# Editing an antibody against a Bradyrhizobium DUF6894 protein

A lone phenylalanine stands out in the target site, which otherwise combines aliphatic and charged helix residues with an acid-rich loop. The target is a DUF6894 family protein from Bradyrhizobium, possibly one domain of it, and the binder is an antibody Fv. All structures and binding effects here are predicted by computation, and none is an experimental finding.

Target sequence: MEHAARLGILELMPKYFFHVHSAKPSHDEVGEDLPDDETAWRAATRLVGEVMRDINGKFRPGQDWSLEVTNEARKPIYFITIGSRKLA

Starting antibody: VH: QVQLVQSGAEVKKPGASVKVSCKASGYNIIADPIHWVRQAPGQRLEWMGWIRRFFGSTRYSQKFQDRVTITRDTSTTTAYMELSSLRSEDTAVYYCALEFISYGGEIEIIWGQGTMVTVSS VL: DIVMTQSPDSLAVSLGERATINCKSSQSLLDSRSGKNRLAWYQQKPGQPPNLLIYWASTRASGVPDRFSGSGSGTDFTLTISSLQAEDVAVYYCHQYNPFPHTFGGGTKVEIK

A model of the two together, with the target as the first chain:
Amino acid sequence: MEHAARLGILELMPKYFFHVHSAKPSHDEVGEDLPDDETAWRAATRLVGEVMRDINGKFRPGQDWSLEVTNEARKPIYFITIGSRKLA
Amino acid sequence: QVQLVQSGAEVKKPGASVKVSCKASGYNIIADPIHWVRQAPGQRLEWMGWIRRFFGSTRYSQKFQDRVTITRDTSTTTAYMELSSLRSEDTAVYYCALEFISYGGEIEIIWGQGTMVTVSS
Amino acid sequence: DIVMTQSPDSLAVSLGERATINCKSSQSLLDSRSGKNRLAWYQQKPGQPPNLLIYWASTRASGVPDRFSGSGSGTDFTLTISSLQAEDVAVYYCHQYNPFPHTFGGGTKVEIK
Repeated sequence: MEHAARLGILELMPKYFFHVHSAKPSHDEVGEDLPDDETAWRAATRLVGEVMRDINGKFRPGQDWSLEVTNEARKPIYFITIGSRKLA
Repeated sequence: QVQLVQSGAEVKKPGASVKVSCKASGYNIIADPIHWVRQAPGQRLEWMGWIRRFFGSTRYSQKFQDRVTITRDTSTTTAYMELSSLRSEDTAVYYCALEFISYGGEIEIIWGQGTMVTVSS
Repeated sequence: DIVMTQSPDSLAVSLGERATINCKSSQSLLDSRSGKNRLAWYQQKPGQPPNLLIYWASTRASGVPDRFSGSGSGTDFTLTISSLQAEDVAVYYCHQYNPFPHTFGGGTKVEIK
């Protein structure tokens, strides 16, 4: 019950950065403290889902959109890309 | 373009609470923080805190942390700032602002129009 | 909290002349990891939200006229308007944006003499 109350535990959490690559790119300088890479991956998939919903058709066939997750050393660890095309 | 539209002016009594909304429209930038900043008449700007809308993570100024709660609606592009136990010195214009940084390191800041909150007895 | 001290509180400058505004922080704003000072300047006109002029102490924001420049490092910073125009009448604020809390200077009111 009292395990997670120490401030020092939070200071050990890795930081992850979520960068959007699109027509208007978004570079994440703030970052998010997450316990591990798997948690960062789950957050990335949720972020992509929310972005796709909010675009509401403004993402046109032939356009690319991607999300890059980097760790605290600024090294890429995950990349999600969404492509589309018109087939006739 | 991205716009931030805030809720309307409010008049409150001391001891009450106020909740100001800030809705983003346009290109969706959901990972970047939304800041809350206030300005009392004739005084300097005062940073209250921020929320990263998608993550829900917040940071508060120590001055306000016992009285301010910054939240968001997980299904919309709206953030909220609630300030409790209002006093006359809380009379101010309350702004939300969206900050993001491009890959070139260029900072862009988009401000809401401001919400006047008047606390009077 | 980092205290931001601006000077002067107000100044009157003739059209076309140089306006100089100073800002001092109680702690260094230099981020040793990036080598950048986390200091911005804002212009605010009555009834309007602030408008970003300068960030990283010396980088001009998009659309801001060349007459605005920022300089300084560490704890001492300056905003310079090289040739004051009528539309530059406003209150100017410095702003430090370390992770938290962010703090602002007291403002400098610039008027036409």

HC and LC mark the antibody's heavy and light chains, each numbered sequentially; residues without either label belong to the target. Each variant is built on and compared with the incumbent, the best design so far.

## Variant 1

HC p.Arg53Leu/p.Glu99Arg is predicted to bind better and becomes the incumbent. HC Arg53 in CDR-H2 only grazes Asp54, and neither new residue steadily touches the target. Nearby, HC Ile29 gains Val51 while HC Ile30 loses Glu50, but the contacts leave the improvement unexplained.

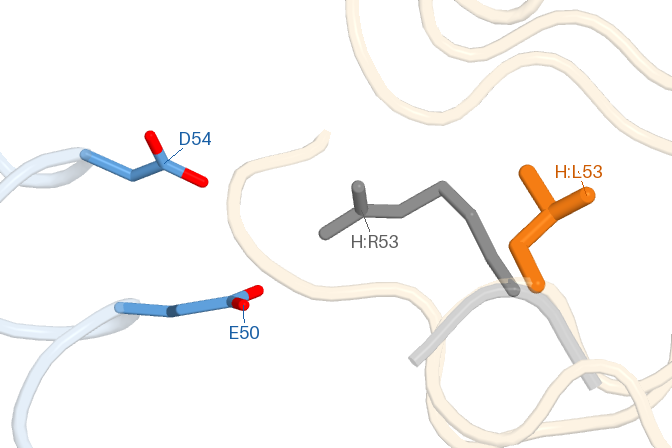
HC p.Arg53Leu with target Glu50 and Asp54, showing the old side chain in gray, the new in orange and the target in blue. Only one of the repeated predictions is pictured each time, with dashes for its possible hydrogen bonds; the text follows the consensus of the predictions, so the two can differ.

## Variant 2

HC p.Ile30Leu/p.Ser57Thr leaves predicted binding about the same, so the incumbent stays. HC Leu30 in CDR-H1 reaches Glu50, where isoleucine has no steady contact. HC Thr57 keeps serine's hydrogen bond to Glu32, suggesting that either small hydroxyl serves.

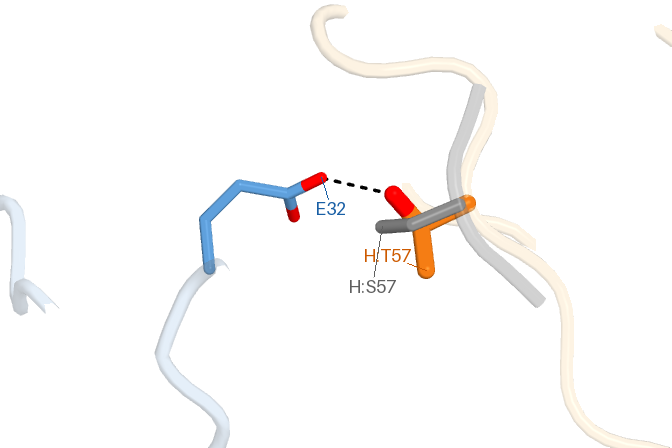
HC p.Ser57Thr with target Glu32.

## Variant 3

HC p.Ile30Leu with LC p.Pro101His is expected to enhance affinity, and both edits are kept. HC Leu30 now lies against Glu50 and Val51 on the helix. LC position 101 in CDR-L3 makes no steady contact before or after, though neighboring LC Phe100 gains Val30. Neither edit can take sole credit.

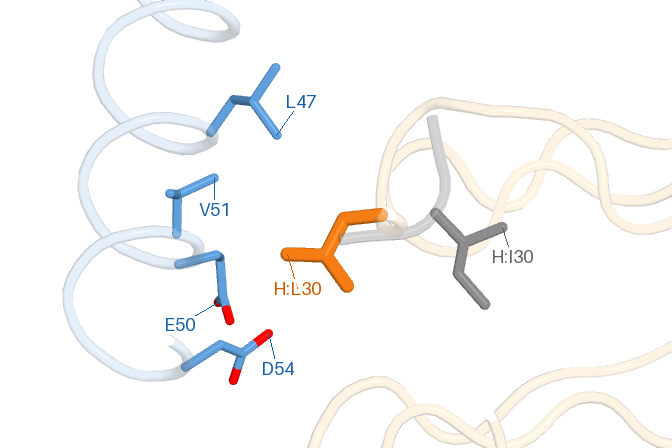
HC p.Ile30Leu with target Leu47, Glu50, Val51 and Asp54.

## Variant 4

HC p.Arg52Ser/p.Phe54Leu is predicted to bind far more weakly and is dropped. In the incumbent's CDR-H2, HC Arg52 forms salt bridges with Asp28 and Glu32 and hydrogen-bonds to the Gly31 backbone, while HC Phe54 rests on Arg46, Leu47 and Glu50. The variant cannot be placed reliably, so lost charge and reduced bulk are only plausible causes.

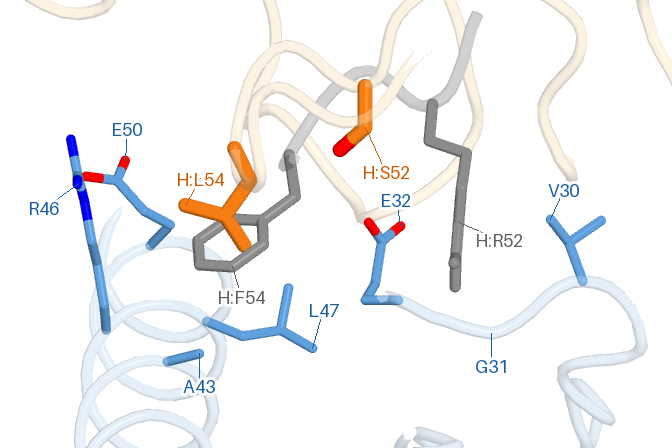
HC p.Arg52Ser/p.Phe54Leu with target Val30 to Glu32, Ala43, Arg46, Leu47 and Glu50.

## Variant 5

LC p.Pro99Glu is predicted to be harmful and is rejected. The CDR-L3 proline brushes Glu29 and Val30, whereas glutamate forms a salt bridge with Arg74. However, the antibody shifts and LC Phe100 loses Val30. The new ion pair apparently fails to repay that rearrangement.

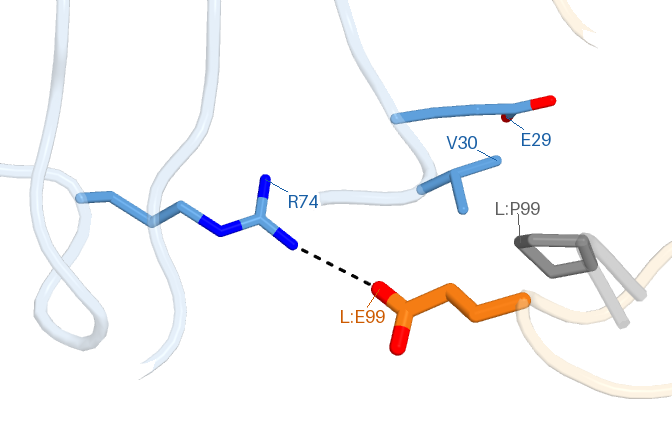
LC p.Pro99Glu with target Glu29, Val30 and Arg74.

## Variant 6

With HC p.Phe54Trp, predicted binding is worse, and phenylalanine stays. Both rings lie against Arg46, Leu47 and Glu50, so the contacts show no clear cause. The larger indole may fit this helical surface less comfortably.

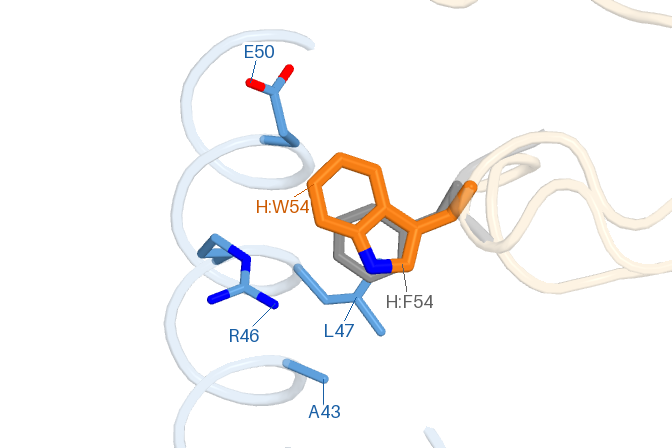
HC p.Phe54Trp with target Ala43, Arg46, Leu47 and Glu50.

## Variant 7

HC p.Tyr27Val/p.Glu108Arg is predicted to be harmless but is no advance on the incumbent. HC Tyr27 skims Ser22, Ala23, Ile55 and Lys58; valine skims only Asp54. Reversing the charge at HC position 108 in CDR-H3 removes a salt bridge to Lys24, which therefore seems dispensable.

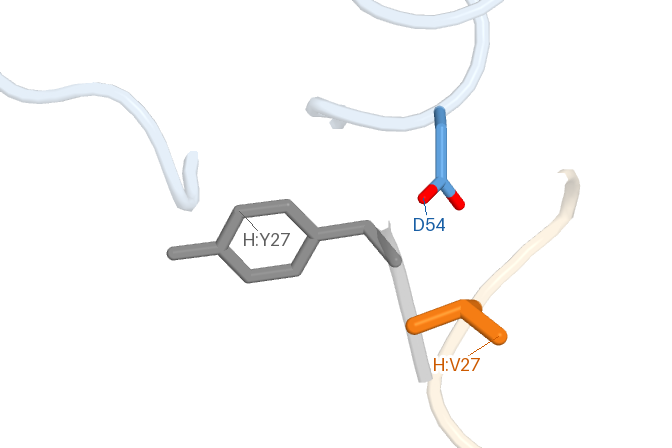
HC p.Tyr27Val with target Asp54, the old binder overlaid on the new pose.

## Variant 8

HC p.Asp32Ser/p.Trp50Ile/p.Arg52Lys is expected to leave affinity roughly unchanged and is not adopted. Each replacement inherits its predecessor's role: HC Ser32 hydrogen-bonds to Ser26, HC Ile50 covers Val30, and HC Lys52 retains the bonds to Asp28, Glu32 and the Gly31 backbone. The acidic loop appears to accept either long, positive side chain.

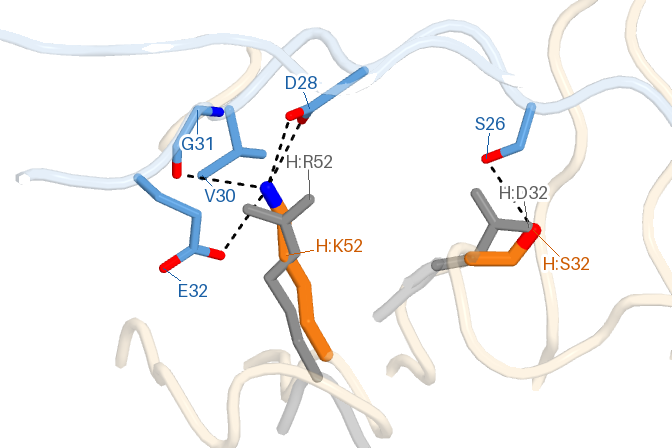
HC p.Asp32Ser/p.Arg52Lys with target Ser26, Asp28 and Val30 to Glu32.

## Variant 9

HC p.Phe54Tyr/p.Ser57Arg is expected to reduce affinity and is set aside. HC Tyr54 keeps the ring's packing and adds hydrogen bonds to the Ala43 and Leu47 backbone. HC Arg57 trades serine's hydrogen bond to Glu32 for packing there, and bonds to Asp33 and the Gly31 backbone, but approaches positively charged Lys15. Repulsion or the cost of burying polar groups may outweigh these additions.

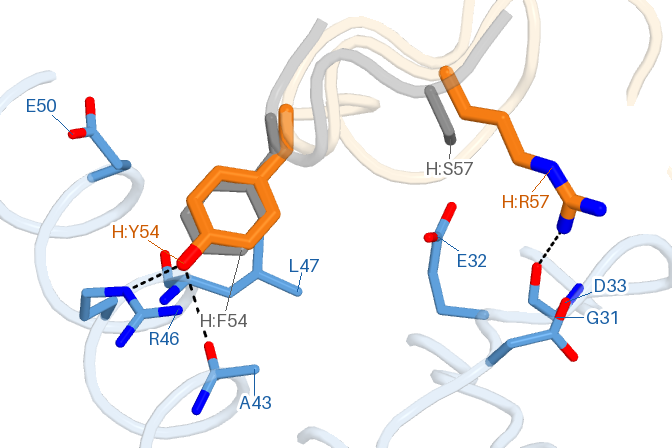
HC p.Phe54Tyr/p.Ser57Arg with target Gly31 to Asp33, Ala43, Arg46, Leu47 and Glu50.

## Variant 10

For HC p.Trp50Phe/p.Phe100Leu, predicted binding hardly moves, and the incumbent stands. HC Phe50 covers Val30 as tryptophan does, suggesting that several hydrophobic shapes suffice. HC Leu100 in CDR-H3 largely gives up phenylalanine's contact with Lys24, at little apparent cost.

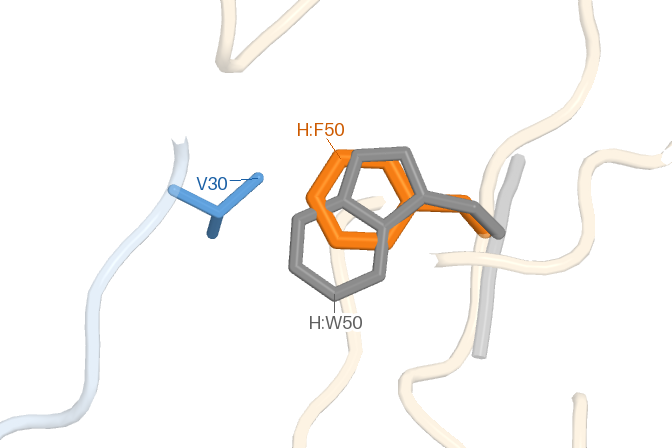
HC p.Trp50Phe with target Val30.

## Variant 11

HC p.Phe55Lys/p.Ile101Arg is predicted to bind much worse and is discarded. In the incumbent, HC Phe55 sits against Phe18 and Glu32, while HC Ile101 touches Glu29 and pairs backbones with His27. No dependable pose emerges for the variant. Charges may suit these packing roles poorly, even with acids nearby.

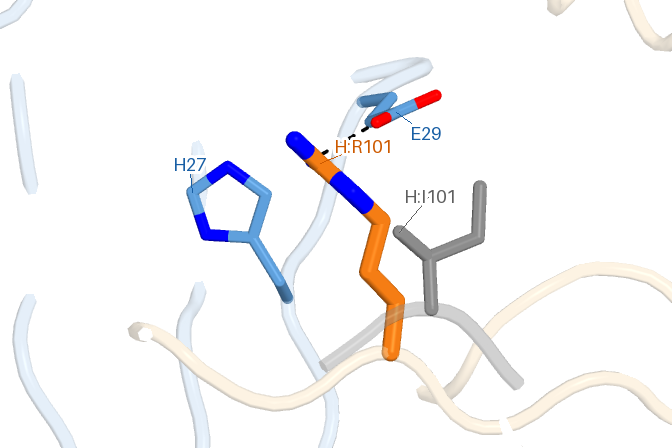
HC p.Ile101Arg with target His27 and Glu29.

## Variant 12

HC p.Leu30Val/p.Phe55Lys is expected to reduce affinity sharply, and neither edit is kept. HC Val30 touches Val20 and Ser26 instead of Glu50 and Val51. HC Lys55 keeps Glu32 but loses Phe18, and HC Phe54 slips off Arg46 and Glu50. Both variants with this lysine fare badly, which implicates it without isolating it.

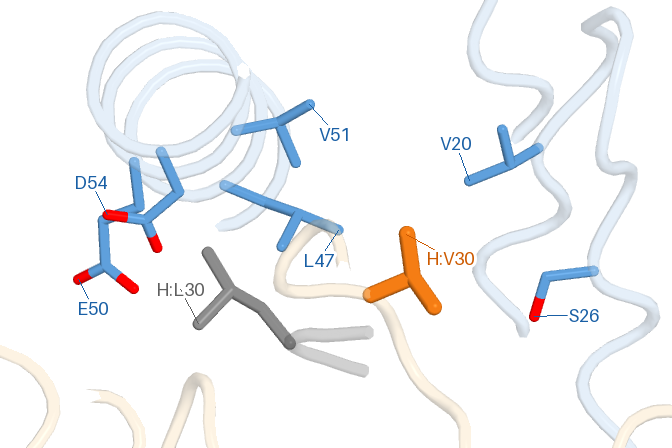
HC p.Leu30Val with target Val20, Ser26, Leu47, Glu50, Val51 and Asp54.

## Variant 13

HC p.Asn28Ile/p.Ile101Leu/p.Ser102Thr is predicted to be neutral and is not carried forward. HC position 28 exchanges hydrogen bonds to Ser22 and Trp65 for packing on Val51, Asp54 and Ile55. HC Leu101 preserves the His27 backbone bond and Glu29 contact, and HC Thr102 reaches Pro25, while HC Leu30 loses Glu50. Gains and losses may cancel.

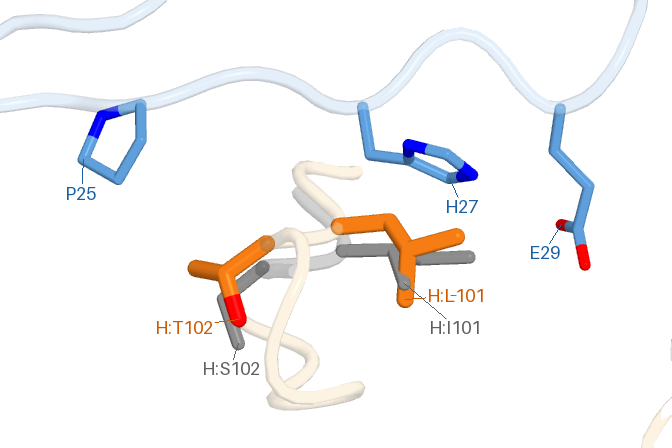
HC p.Ile101Leu/p.Ser102Thr with target Pro25, His27 and Glu29.

## Variant 14

HC p.Tyr103Ala is predicted to be harmless, and the incumbent remains. The CDR-H3 tyrosine lies on His19, His21 and Pro25 and hydrogen-bonds to His21, whereas alanine merely grazes His27. Despite looking well engaged, the ring seems to contribute little.

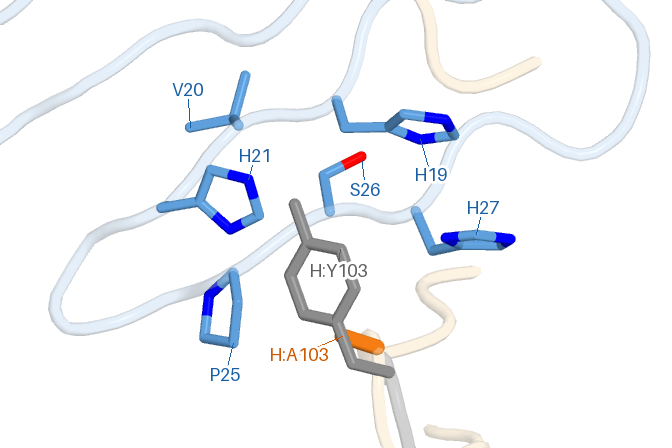
HC p.Tyr103Ala with target His19 to His21 and Pro25 to His27.

## Variant 15

HC p.Arg52Asn/p.Ile101Leu is predicted to bind more weakly and is rejected. Short, neutral HC Asn52 loses the salt bridges and the Gly31 bond, scarcely reaching Glu32. HC Leu101 keeps isoleucine's contacts and is tolerated in variant 13, so the missing arginine is the likelier cause.

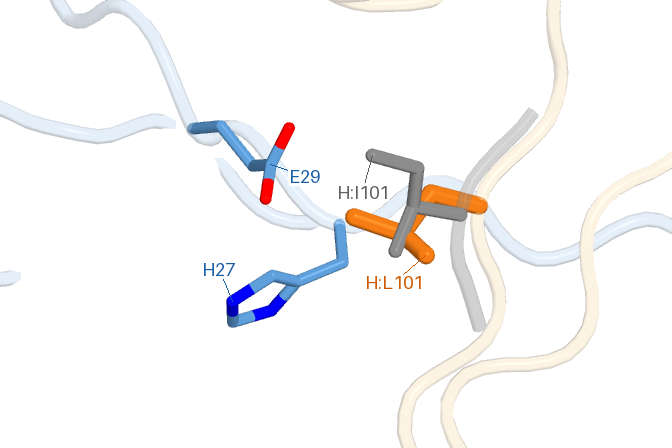
HC p.Ile101Leu with target His27 and Glu29.

## Variant 16

HC p.Ala31Leu is predicted to bind more tightly and becomes the incumbent. The CDR-H1 alanine only brushes Leu47, while leucine packs against both Leu47 and Phe18. HC Phe55 also gains Ala43, and LC Pro99 gains Glu29. The longer side chain probably fills hydrophobic space between strand and helix.

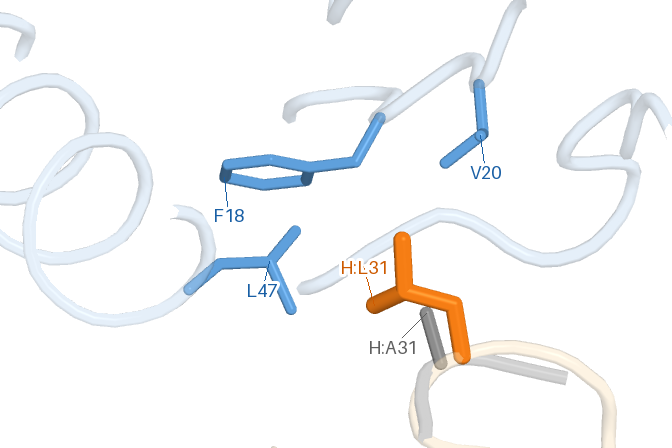
HC p.Ala31Leu with target Phe18, Val20 and Leu47.

## Variant 17

HC p.Asp32Glu/p.Phe100Thr with LC p.Gly35Gln is predicted to be helpful, and all three edits are retained. HC Glu32 keeps the hydrogen bond to Ser26, HC Thr100 gives up Lys24, and LC position 35 in CDR-L1 still has no steady contact. HC Asn28 gains Ser26 and the Pro25 backbone, and HC Leu30 gains Val51. CDR-H1 may settle better, though the responsible edit is unknown.

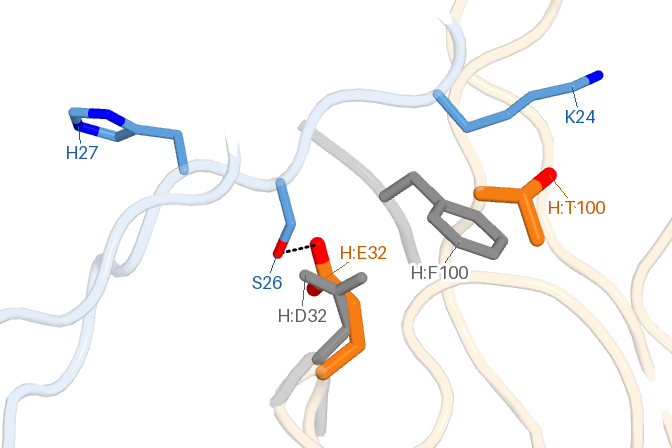
HC p.Asp32Glu/p.Phe100Thr with target Lys24, Ser26 and His27.

## Variant 18

With HC p.Trp50Leu/p.Arg52Tyr, predicted binding is far worse, and the incumbent stays. HC Leu50 hardly reaches Val30. HC Tyr52 touches Val30 and hydrogen-bonds to Asp28, but loses the salt bridges and the Gly31 bond. Since HC position 50 tolerates other hydrophobic residues, the lost charge is the stronger suspect.

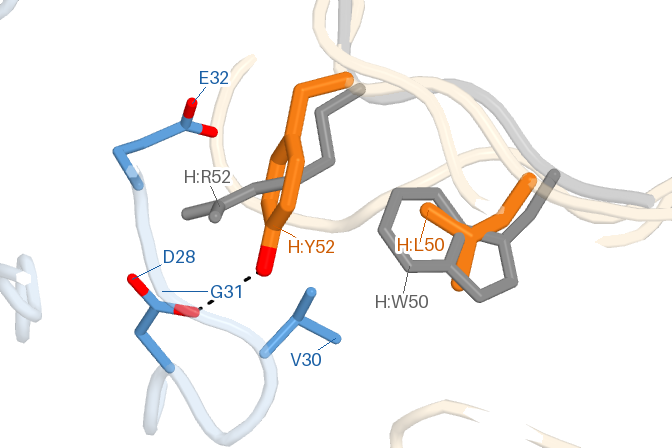
HC p.Trp50Leu/p.Arg52Tyr with target Asp28 and Val30 to Glu32.

## The resulting design

Variant 17 is the overall best, predicted to bind far better than the start, with a confidently modelled interface. It carries HC p.Ile30Leu/p.Ala31Leu/p.Asp32Glu/p.Arg53Leu/p.Glu99Arg/p.Phe100Thr and LC p.Gly35Gln/p.Pro101His. In this model, HC Arg99 forms a salt bridge with Glu29 that is not seen when the edit first appears.

Final antibody: VH: QVQLVQSGAEVKKPGASVKVSCKASGYNILLEPIHWVRQAPGQRLEWMGWIRLFFGSTRYSQKFQDRVTITRDTSTTTAYMELSSLRSEDTAVYYCALRTISYGGEIEIIWGQGTMVTVSS VL: DIVMTQSPDSLAVSLGERATINCKSSQSLLDSRSQKNRLAWYQQKPGQPPNLLIYWASTRASGVPDRFSGSGSGTDFTLTISSLQAEDVAVYYCHQYNPFHHTFGGGTKVEIK

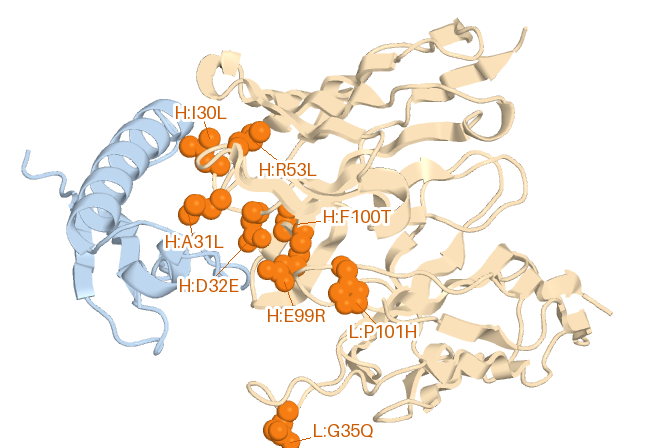
The final complex, with the target pale blue, the binder pale orange and side chains that differ from the start as orange spheres.

## What this target wants

The predictions favor hydrophobic cover over Phe18 and the helix around Leu47 and Val51, supplied by leucines at HC positions 30 and 31 and phenylalanines at 54 and 55. They also favor arginine or lysine at HC position 52, facing Asp28 and Glu32.

Around that core, the modelled interface accepts tryptophan, phenylalanine or isoleucine at HC position 50 over Val30, a hydrogen-bonding side chain at 32 for Ser26, and serine or threonine at 57 for Glu32. The large side chains at HC positions 100 and 103 appear optional.

The predictions disfavor tryptophan at HC position 54 and glutamate at LC position 99. From combined edits, they also warn against a neutral residue at HC position 52, lysine at 55, and pairing tyrosine at 54 with arginine at 57.